User: The target is a TPR repeat-containing protein from Reichenbachiella: MKRVSILLLAIVTQGQVMAQAPSLDQAHGLLSEGYLEEALDMFNDLEKTNNNNPEFFFLRGSCLSELGENENAIVDLNVSISLDNKNADAFYQRGFAYFTIGDSQMALKDFNQAIVISPTYGEAYLNRGTVQYDLGNAEAACQDWQYALDAGLTLAQALIDQLCKD

The starting binder is a nanobody: QVQLQESGGGLVQPGGSLRLSCAASGLISRISFMSWYRQAPGKERELVATTFGGSRETQYADSVKGRFTISRDNAKNTVSLQMNSLKPEDTAVYYCNLIDLMVSSFEPYWGQGTQVTVSS

This is the structural model for those sequences.
Amino acid sequence: MKRVSILLLAIVTQGQVMAQAPSLDQAHGLLSEGYLEEALDMFNDLEKTNNNNPEFFFLRGSCLSELGENENAIVDLNVSISLDNKNADAFYQRGFAYFTIGDSQMALKDFNQAIVISPTYGEAYLNRGTVQYDLGNAEAACQDWQYALDAGLTLAQALIDQLCKD
Amino acid sequence: QVQLQESGGGLVQPGGSLRLSCAASGLISRISFMSWYRQAPGKERELVATTFGGSRETQYADSVKGRFTISRDNAKNTVSLQMNSLKPEDTAVYYCNLIDLMVSSFEPYWGQGTQVTVSS
């Protein structure tokens, strides 16, 4: 028996179809709950009506990144940033995708921009520190990990303890 | 949720060798640090060796440099510690450690530990 996991099939009443059209909020909800393939399918259905919406491209790009489709994530995040260049989260997500595919220089550039927009962005400091470590810049890495710790990211304490000598 | 399992501990004579292995039960990104720590009785846990999955950069405690070699196989999700020229001072419980920056983890993962005993 095949499982039906789509909530749109939940209710059929006397001659009525209760399914609603997909919405960006519904796709975002699926993404937030970790239903990544279902979220991506819904995002793809929404593209025609969202082709000038930076939030749409940011959310689908983030979904693609979590699925490990980093090159496709970068394509969507490029569009998101071209439509709205003030979203620190979009720069952070693109930087993370670049870092994952091994482009540490582009990752560094994007994390720098995320921090310029949002100077207290703990995750951006955490991963910029790790990019710096990957590039051989241990002192810069440790400074960034300290900034991430100051922003409340307790995982940074483990990196400092492990890799930063005083 | 990742689980780490160490193996390869045991009893060895001074000057001998052991190879520790740590296997992860989940997917581990290359944006991660895999490390070996040890804790001798009455002492605090200390870092022995670490390796980064991206650049494969390695670091060693001064006390083991030149004698121990950390290696990592990303395809098998394993990290190993080759321990040569073992001394009584190397006697400890050895722990595998993972910091994986791809997952939304707020704390490192730890294995249960494996005992290494170097007896004269």

Where do they meet?

Expert: On the target's helices. Numbering each chain sequentially, the binder's CDR1 loop covers target Phe99 and Thr100 and sets its Phe33 among target Thr130, Tyr133, Trp145, Leu159 and Leu163. CDR2 meets target Tyr133 and Asp134, CDR3 spans target Phe96, Leu126 and Leu155, and binder Ser35 and Tyr37 hydrogen-bond to target Gln162. All structures and binding effects here are computed, with no experimental test.

User: Does mutating binder glycine 54 to arginine reduce affinity?

Expert: Yes, predicted affinity falls sharply. Gly54 in CDR2 only grazes target Asp134, and the variant has no reliable pose. Arginine could in principle pair with that aspartate, but the loop may need glycine's small size or flexibility. The starting design remains the parent, the best design so far, from which each variant is made.

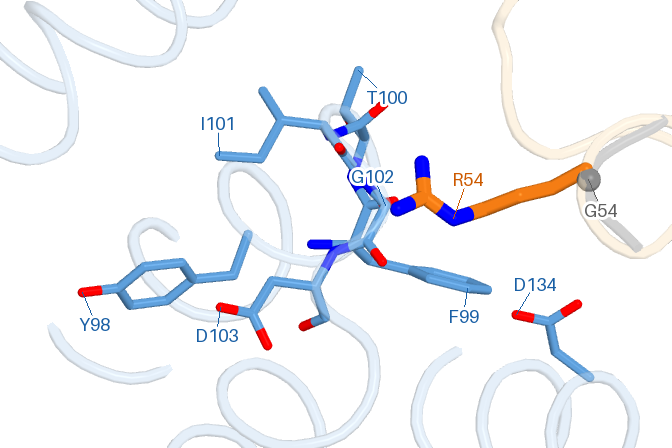
Glycine 54 to arginine, overlaid on the parent's pose near target Phe99 and Asp134, with the old side chain gray, the new orange and target residues blue. Only one of the repeated predictions is pictured each time, with dashes for its possible hydrogen bonds; some don't hold up in repeat predictions, and the text doesn't count them.

User: Is binding enhanced by threonine 50 to valine with proline 108 to lysine?

Expert: No, it is predicted to be greatly diminished. Val50 in CDR2 settles against target Leu163, which threonine only brushes. In CDR3, Lys108 keeps proline's contact with target Leu155, but both it and binder Ile99 lose target Ala158. Looser CDR3 packing may be responsible, though neither mutation is tested alone.

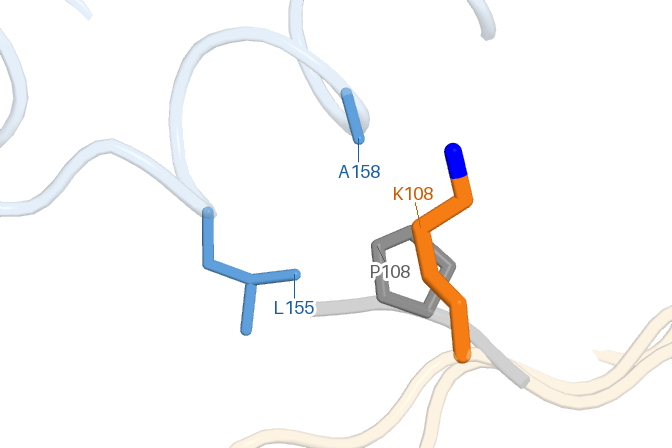
Proline 108 to lysine, beside target Leu155 and Ala158.

User: Good or bad for binding: phenylalanine 33 to arginine with phenylalanine 106 to methionine?

Expert: Very bad, by prediction, and no dependable complex emerges. Phe33 fills a largely hydrophobic patch, whereas Phe106 in CDR3 merely skims target Thr154 and Leu155. Burying a charge at position 33 is the likelier problem.

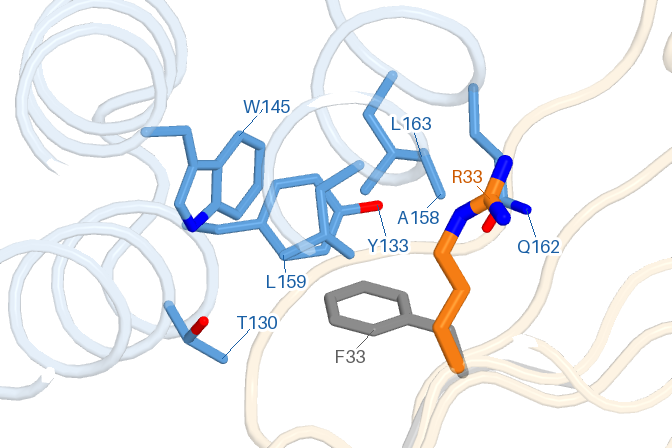
Phenylalanine 33 to arginine, overlaid on the parent's pose among target Tyr133, Trp145 and Leu159.

User: Does arginine 30 to threonine with proline 108 to arginine make a better or worse binder?

Expert: A far worse predicted binder, whose placement is uncertain. In the parent, Arg30 in CDR1 hydrogen-bonds to the backbone of target Phe99 and Thr100, while Pro108 rests on target Leu155 and Ala158. Threonine may lack the reach for the former, and arginine may be too long and polar for the latter.

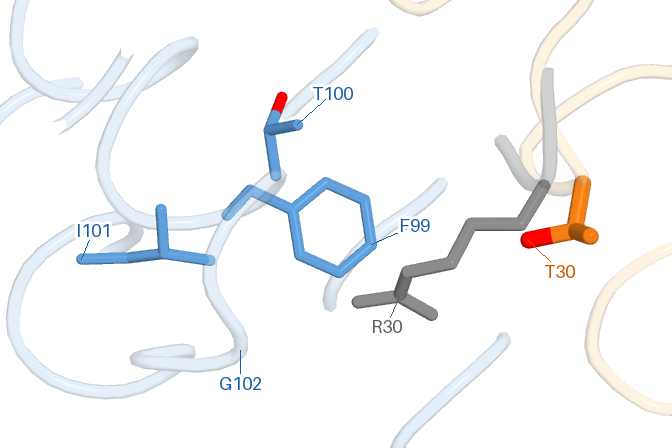
Arginine 30 to threonine, near target Phe99 and Thr100.

User: Rate isoleucine 31 to glutamate with serine 35 to glycine: helps, hurts or neutral?

Expert: It hurts predicted binding severely, leaving no trustworthy pose. These CDR1 mutations put a charge where Ile31 lies against target Phe99 and Thr100, and remove the hydroxyl that bonds to target Gln162. Either could be costly.

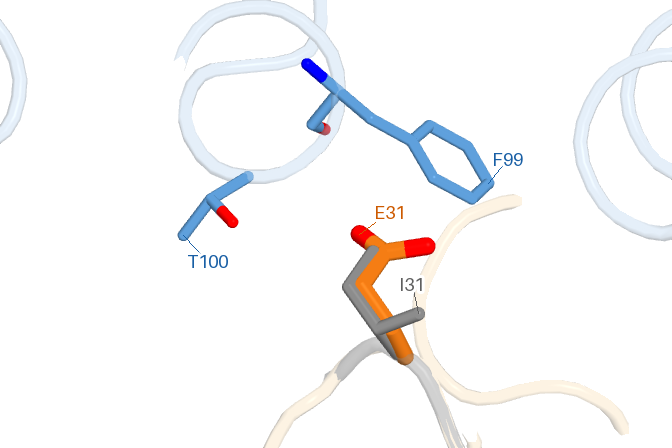
Isoleucine 31 to glutamate, overlaid on the parent's pose by target Phe99 and Thr100.

User: If phenylalanine 52 to isoleucine and leucine 101 to glutamate are the only differences from the parent, does binding stay the same?

Expert: No, it is expected to drop steeply, and the pose is unresolved. In the parent, Phe52 in CDR2 contacts target Phe99, Thr130, Tyr133 and Asp134, and Leu101 in CDR3 covers target Leu126 and Thr130. Glutamate probably resists burial there, and isoleucine's branching may also fit poorly.

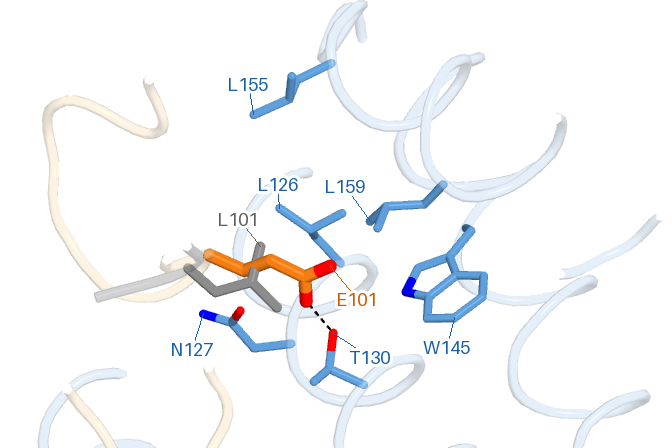
Leucine 101 to glutamate, near target Leu126, Asn127 and Thr130.

User: Does serine 105 to arginine reduce affinity?

Expert: No, predicted affinity stays about the same. Either side chain at this CDR3 position just grazes target Leu155, suggesting a tolerant edge. Binder Tyr37 and Gln59 gain packing against target Gln162 and Leu163 respectively, while binder Arg30 loses its bond to target Thr100. The parent is still the starting design.

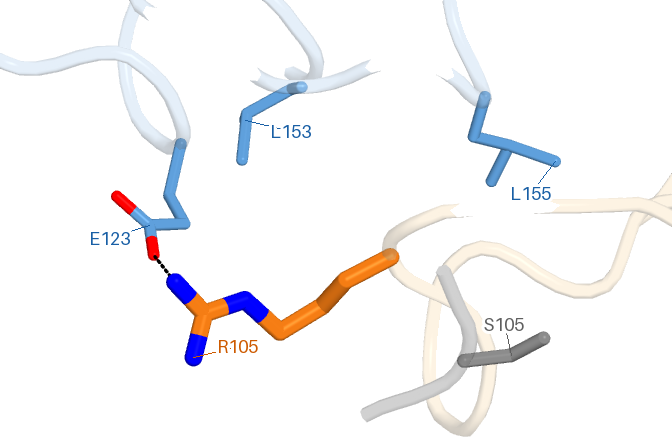
Serine 105 to arginine, with the parent overlaid on the new pose, near target Glu123 and Leu155.

User: Is binding enhanced by glutamate 57 to lysine?

Expert: Yes, predicted binding is enhanced, and this variant becomes the parent. Both residues lie against target Tyr133 from CDR2, so the contacts don't explain the gain. Plausibly, a positive charge suits nearby Asp134 on this acidic target better than a negative one.

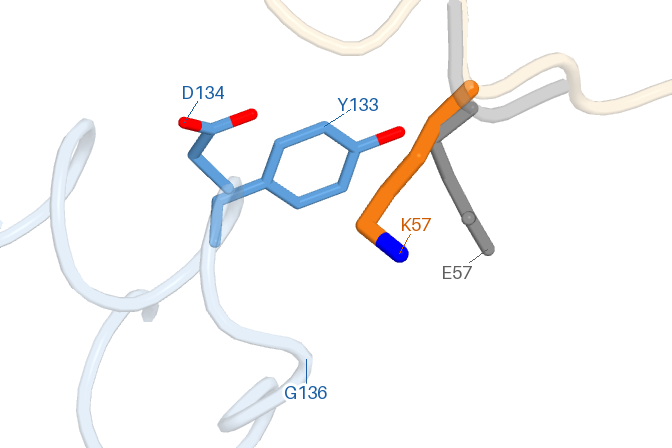
Glutamate 57 to lysine, beside target Tyr133, Asp134 and Gly136.

User: Good or bad for binding: phenylalanine 52 to leucine with valine 103 to proline?

Expert: Good, as modelled, and both carry forward. Leu52 keeps target Thr130, Tyr133 and Asp134 but lets go of target Phe99. Position 103 in CDR3 has no steady contact either way. Binder Arg30 loses its bond to target Thr100, and binder Pro108 loses target Ala158. These losses don't explain an improvement; leucine may fit more comfortably, or proline may stiffen the loop.

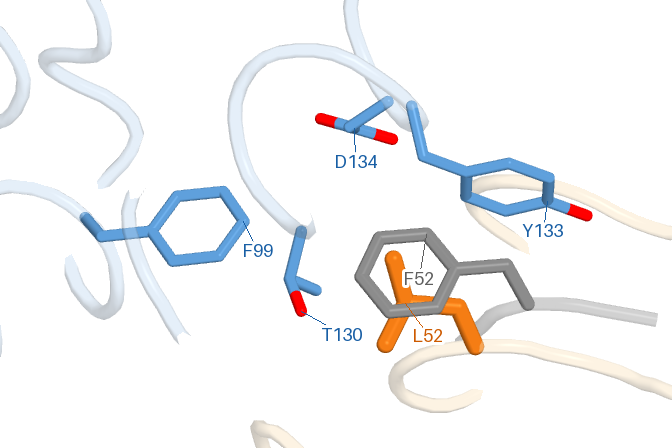
Phenylalanine 52 to leucine, among target Phe99, Thr130, Tyr133 and Asp134.

User: Does phenylalanine 33 to valine make a better or worse binder?

Expert: A much worse one, by prediction. The parent's ring touches target Thr130, Tyr133, Leu159 and Leu163, of which valine retains only Leu159. The binder shifts, and CDR3 loses packing on target Leu155 and Ala158. New contacts, including a salt bridge from binder Arg30 to target Asp134, don't compensate. This lone mutation suggests that the ring anchors the interface.

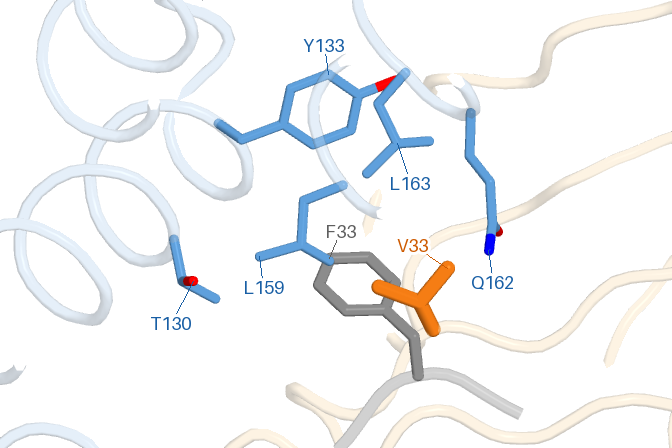
Phenylalanine 33 to valine, among target Thr130, Tyr133, Leu159 and Leu163.

User: Rate threonine 50 to aspartate with leucine 52 to methionine: helps, hurts or neutral?

Expert: It hurts badly in the prediction, with no credible pose. In this parent, Thr50 hydrogen-bonds to target Gln162. Aspartate would bring a charge close to target Leu163, while flexible methionine may not reproduce leucine's fit against target Tyr133. Their effects can't be separated.

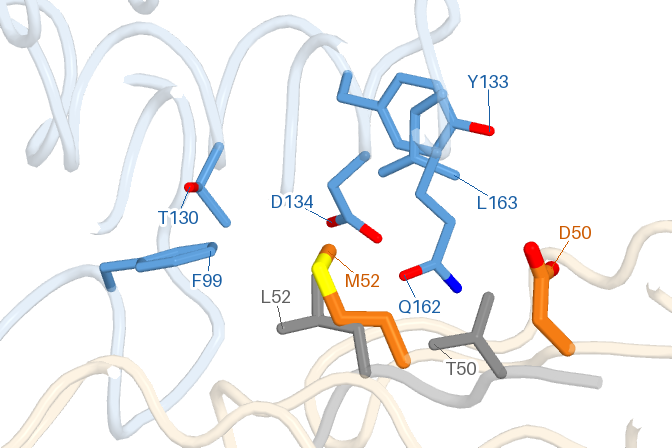
Leucine 52 to methionine and threonine 50 to aspartate, near target Tyr133, Gln162 and Leu163.

User: If only serine 35 to glutamine and leucine 52 to phenylalanine distinguish a variant from the parent, is binding unchanged?

Expert: No, computed binding decreases greatly. Binder positions 35 and 50 lose their hydrogen bonds to target Gln162. Phe52 regains target Phe99 but loses target Tyr133, and fresh CDR3 contacts with target Phe96 and Glu123 bring no rescue. Since earlier parents accommodate Phe52, I suspect glutamine is too long for position 35.

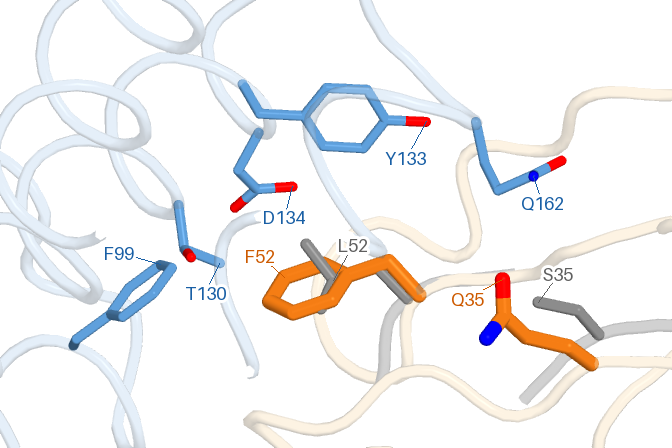
Leucine 52 to phenylalanine and serine 35 to glutamine, near target Phe99, Tyr133 and Gln162.

User: Does phenylalanine 33 to serine with leucine 101 to isoleucine reduce affinity?

Expert: Yes, modelled affinity falls a long way. Ser33 trades the ring's packing for a hydrogen bond to target Gln162, and Ile101 only skims target Leu126 and Thr130. The binder moves, and its Leu52 loses target Thr130 and Asp134. Polar bonds seem a poor substitute for the missing hydrophobic contact.

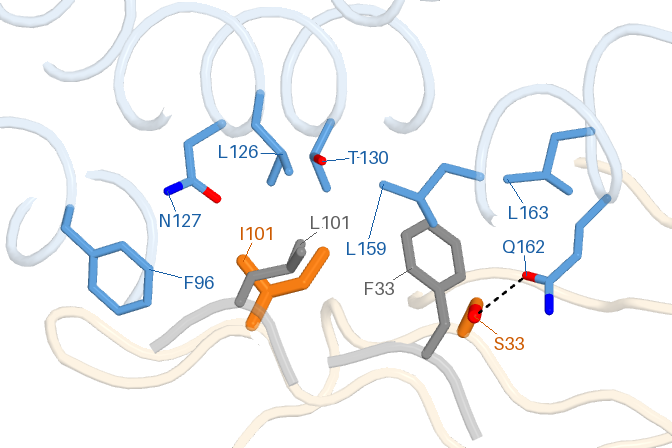
Leucine 101 to isoleucine and phenylalanine 33 to serine, near target Leu126, Thr130 and Gln162.

User: Is binding enhanced by phenylalanine 33 to isoleucine with serine 104 to tyrosine?

Expert: No, it is predicted to be far weaker, with no convincing pose. Isoleucine is hydrophobic but probably cannot bridge target Tyr133 and Leu159 as the ring does. Tyrosine may also disrupt the hydrogen bond from Ser104 in CDR3 to target Glu123.

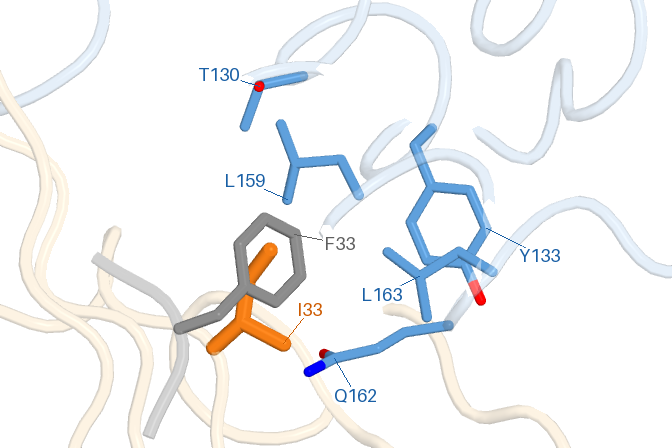
Phenylalanine 33 to isoleucine, among target Tyr133, Leu159 and Leu163.

User: Good or bad for binding: serine 35 to leucine with serine 105 to isoleucine?

Expert: Very bad, as computed. Leu35 cannot make serine's hydrogen bond to target Gln162, and binder Thr50 loses its own. Binder Met102 also leaves target Phe96, although binder Phe33 and Tyr37 gain some packing. Position 105 still just brushes target Leu155 and tolerates arginine, so position 35 is the likelier cause.

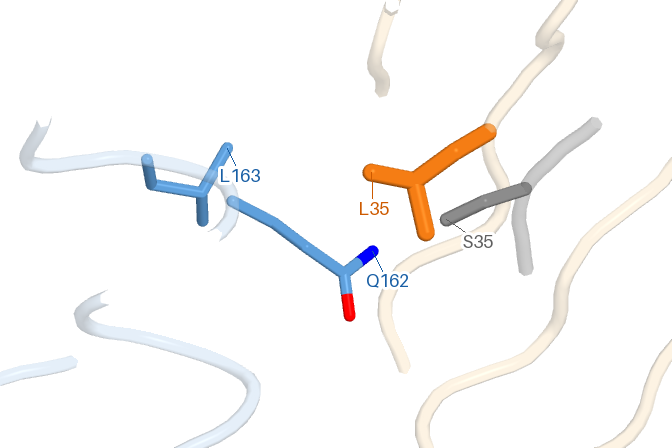
Serine 35 to leucine, beside target Gln162 and Leu163.

User: Does arginine 56 to asparagine with isoleucine 99 to glutamate make a better or worse binder?

Expert: A far worse predicted binder, which cannot be placed reliably. Arg56 in CDR2 has no lasting target contact, but Ile99 in CDR3 nestles against target Leu155, Ala158 and Leu159. A carboxylate probably suits that nonpolar surface poorly.

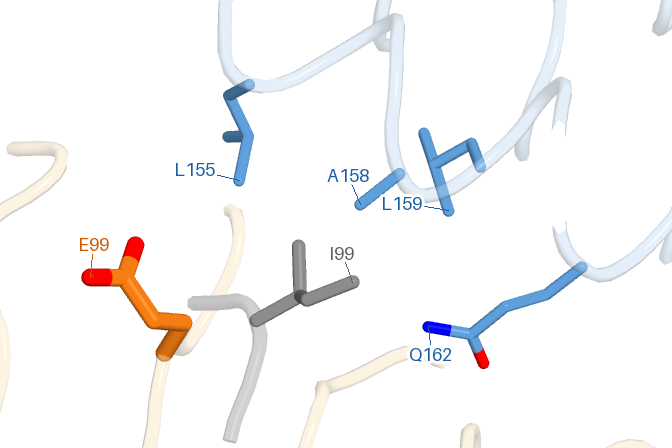
Isoleucine 99 to glutamate, near target Leu155, Ala158 and Leu159.

User: Rate arginine 56 to aspartate with methionine 102 to lysine: helps, hurts or neutral?

Expert: It helps predicted binding, and both mutations are kept. Position 56 still makes no steady contact. Lys102 in CDR3 lies against target Phe96 as methionine does, and binder Pro103 gains target Tyr92. Lysine's carbon chain may preserve the packing while its charge favors nearby target Glu66, but no salt bridge is established and neither mutation is isolated.

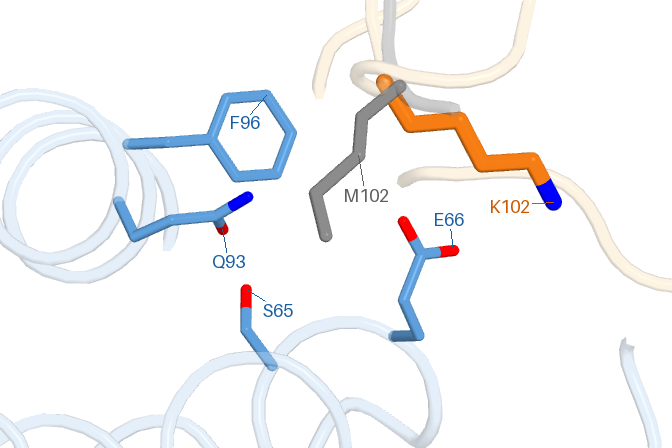
Methionine 102 to lysine, near target Glu66, Gln93 and Phe96.

User: Which design is best overall?

Expert: That variant, with this sequence: QVQLQESGGGLVQPGGSLRLSCAASGLISRISFMSWYRQAPGKERELVATTLGGSDKTQYADSVKGRFTISRDNAKNTVSLQMNSLKPEDTAVYYCNLIDLKPSSFEPYWGQGTQVTVSS

It carries phenylalanine 52 to leucine, arginine 56 to aspartate, glutamate 57 to lysine, methionine 102 to lysine and valine 103 to proline. Its interface is confidently modelled, and it is predicted to bind far better than the starting design.

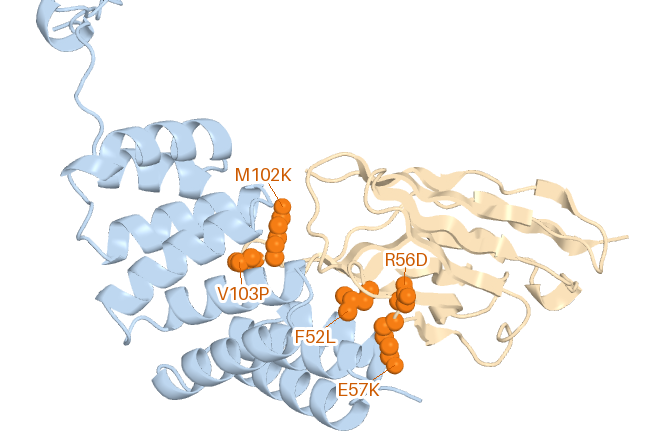
The final complex, with the target pale blue, the binder pale orange and side chains that differ from the start as orange spheres.

User: What does this target want from a binder?

Expert: The predictions favor a hydrophobic center: binder Phe33 between target Tyr133, Leu159 and Leu163, supported by aliphatic side chains at binder positions 31, 52, 99 and 101, and by binder Pro108 on target Leu155. Around target Gln162, they favor the binder's small hydrogen-bonding Ser35 and Thr50, alongside framework Tyr37. At the rim, they favor lysine at binder position 57, near target Asp134, and possibly at 102, over target Phe96.

They argue against shrinking binder Phe33, adding charge to the hydrophobic center, enlarging Ser35 or putting arginine in place of Gly54. The evidence is clearest for binder positions 33, 54 and 57, where mutations appear alone; the rest is inferred from paired mutations and modelled contacts.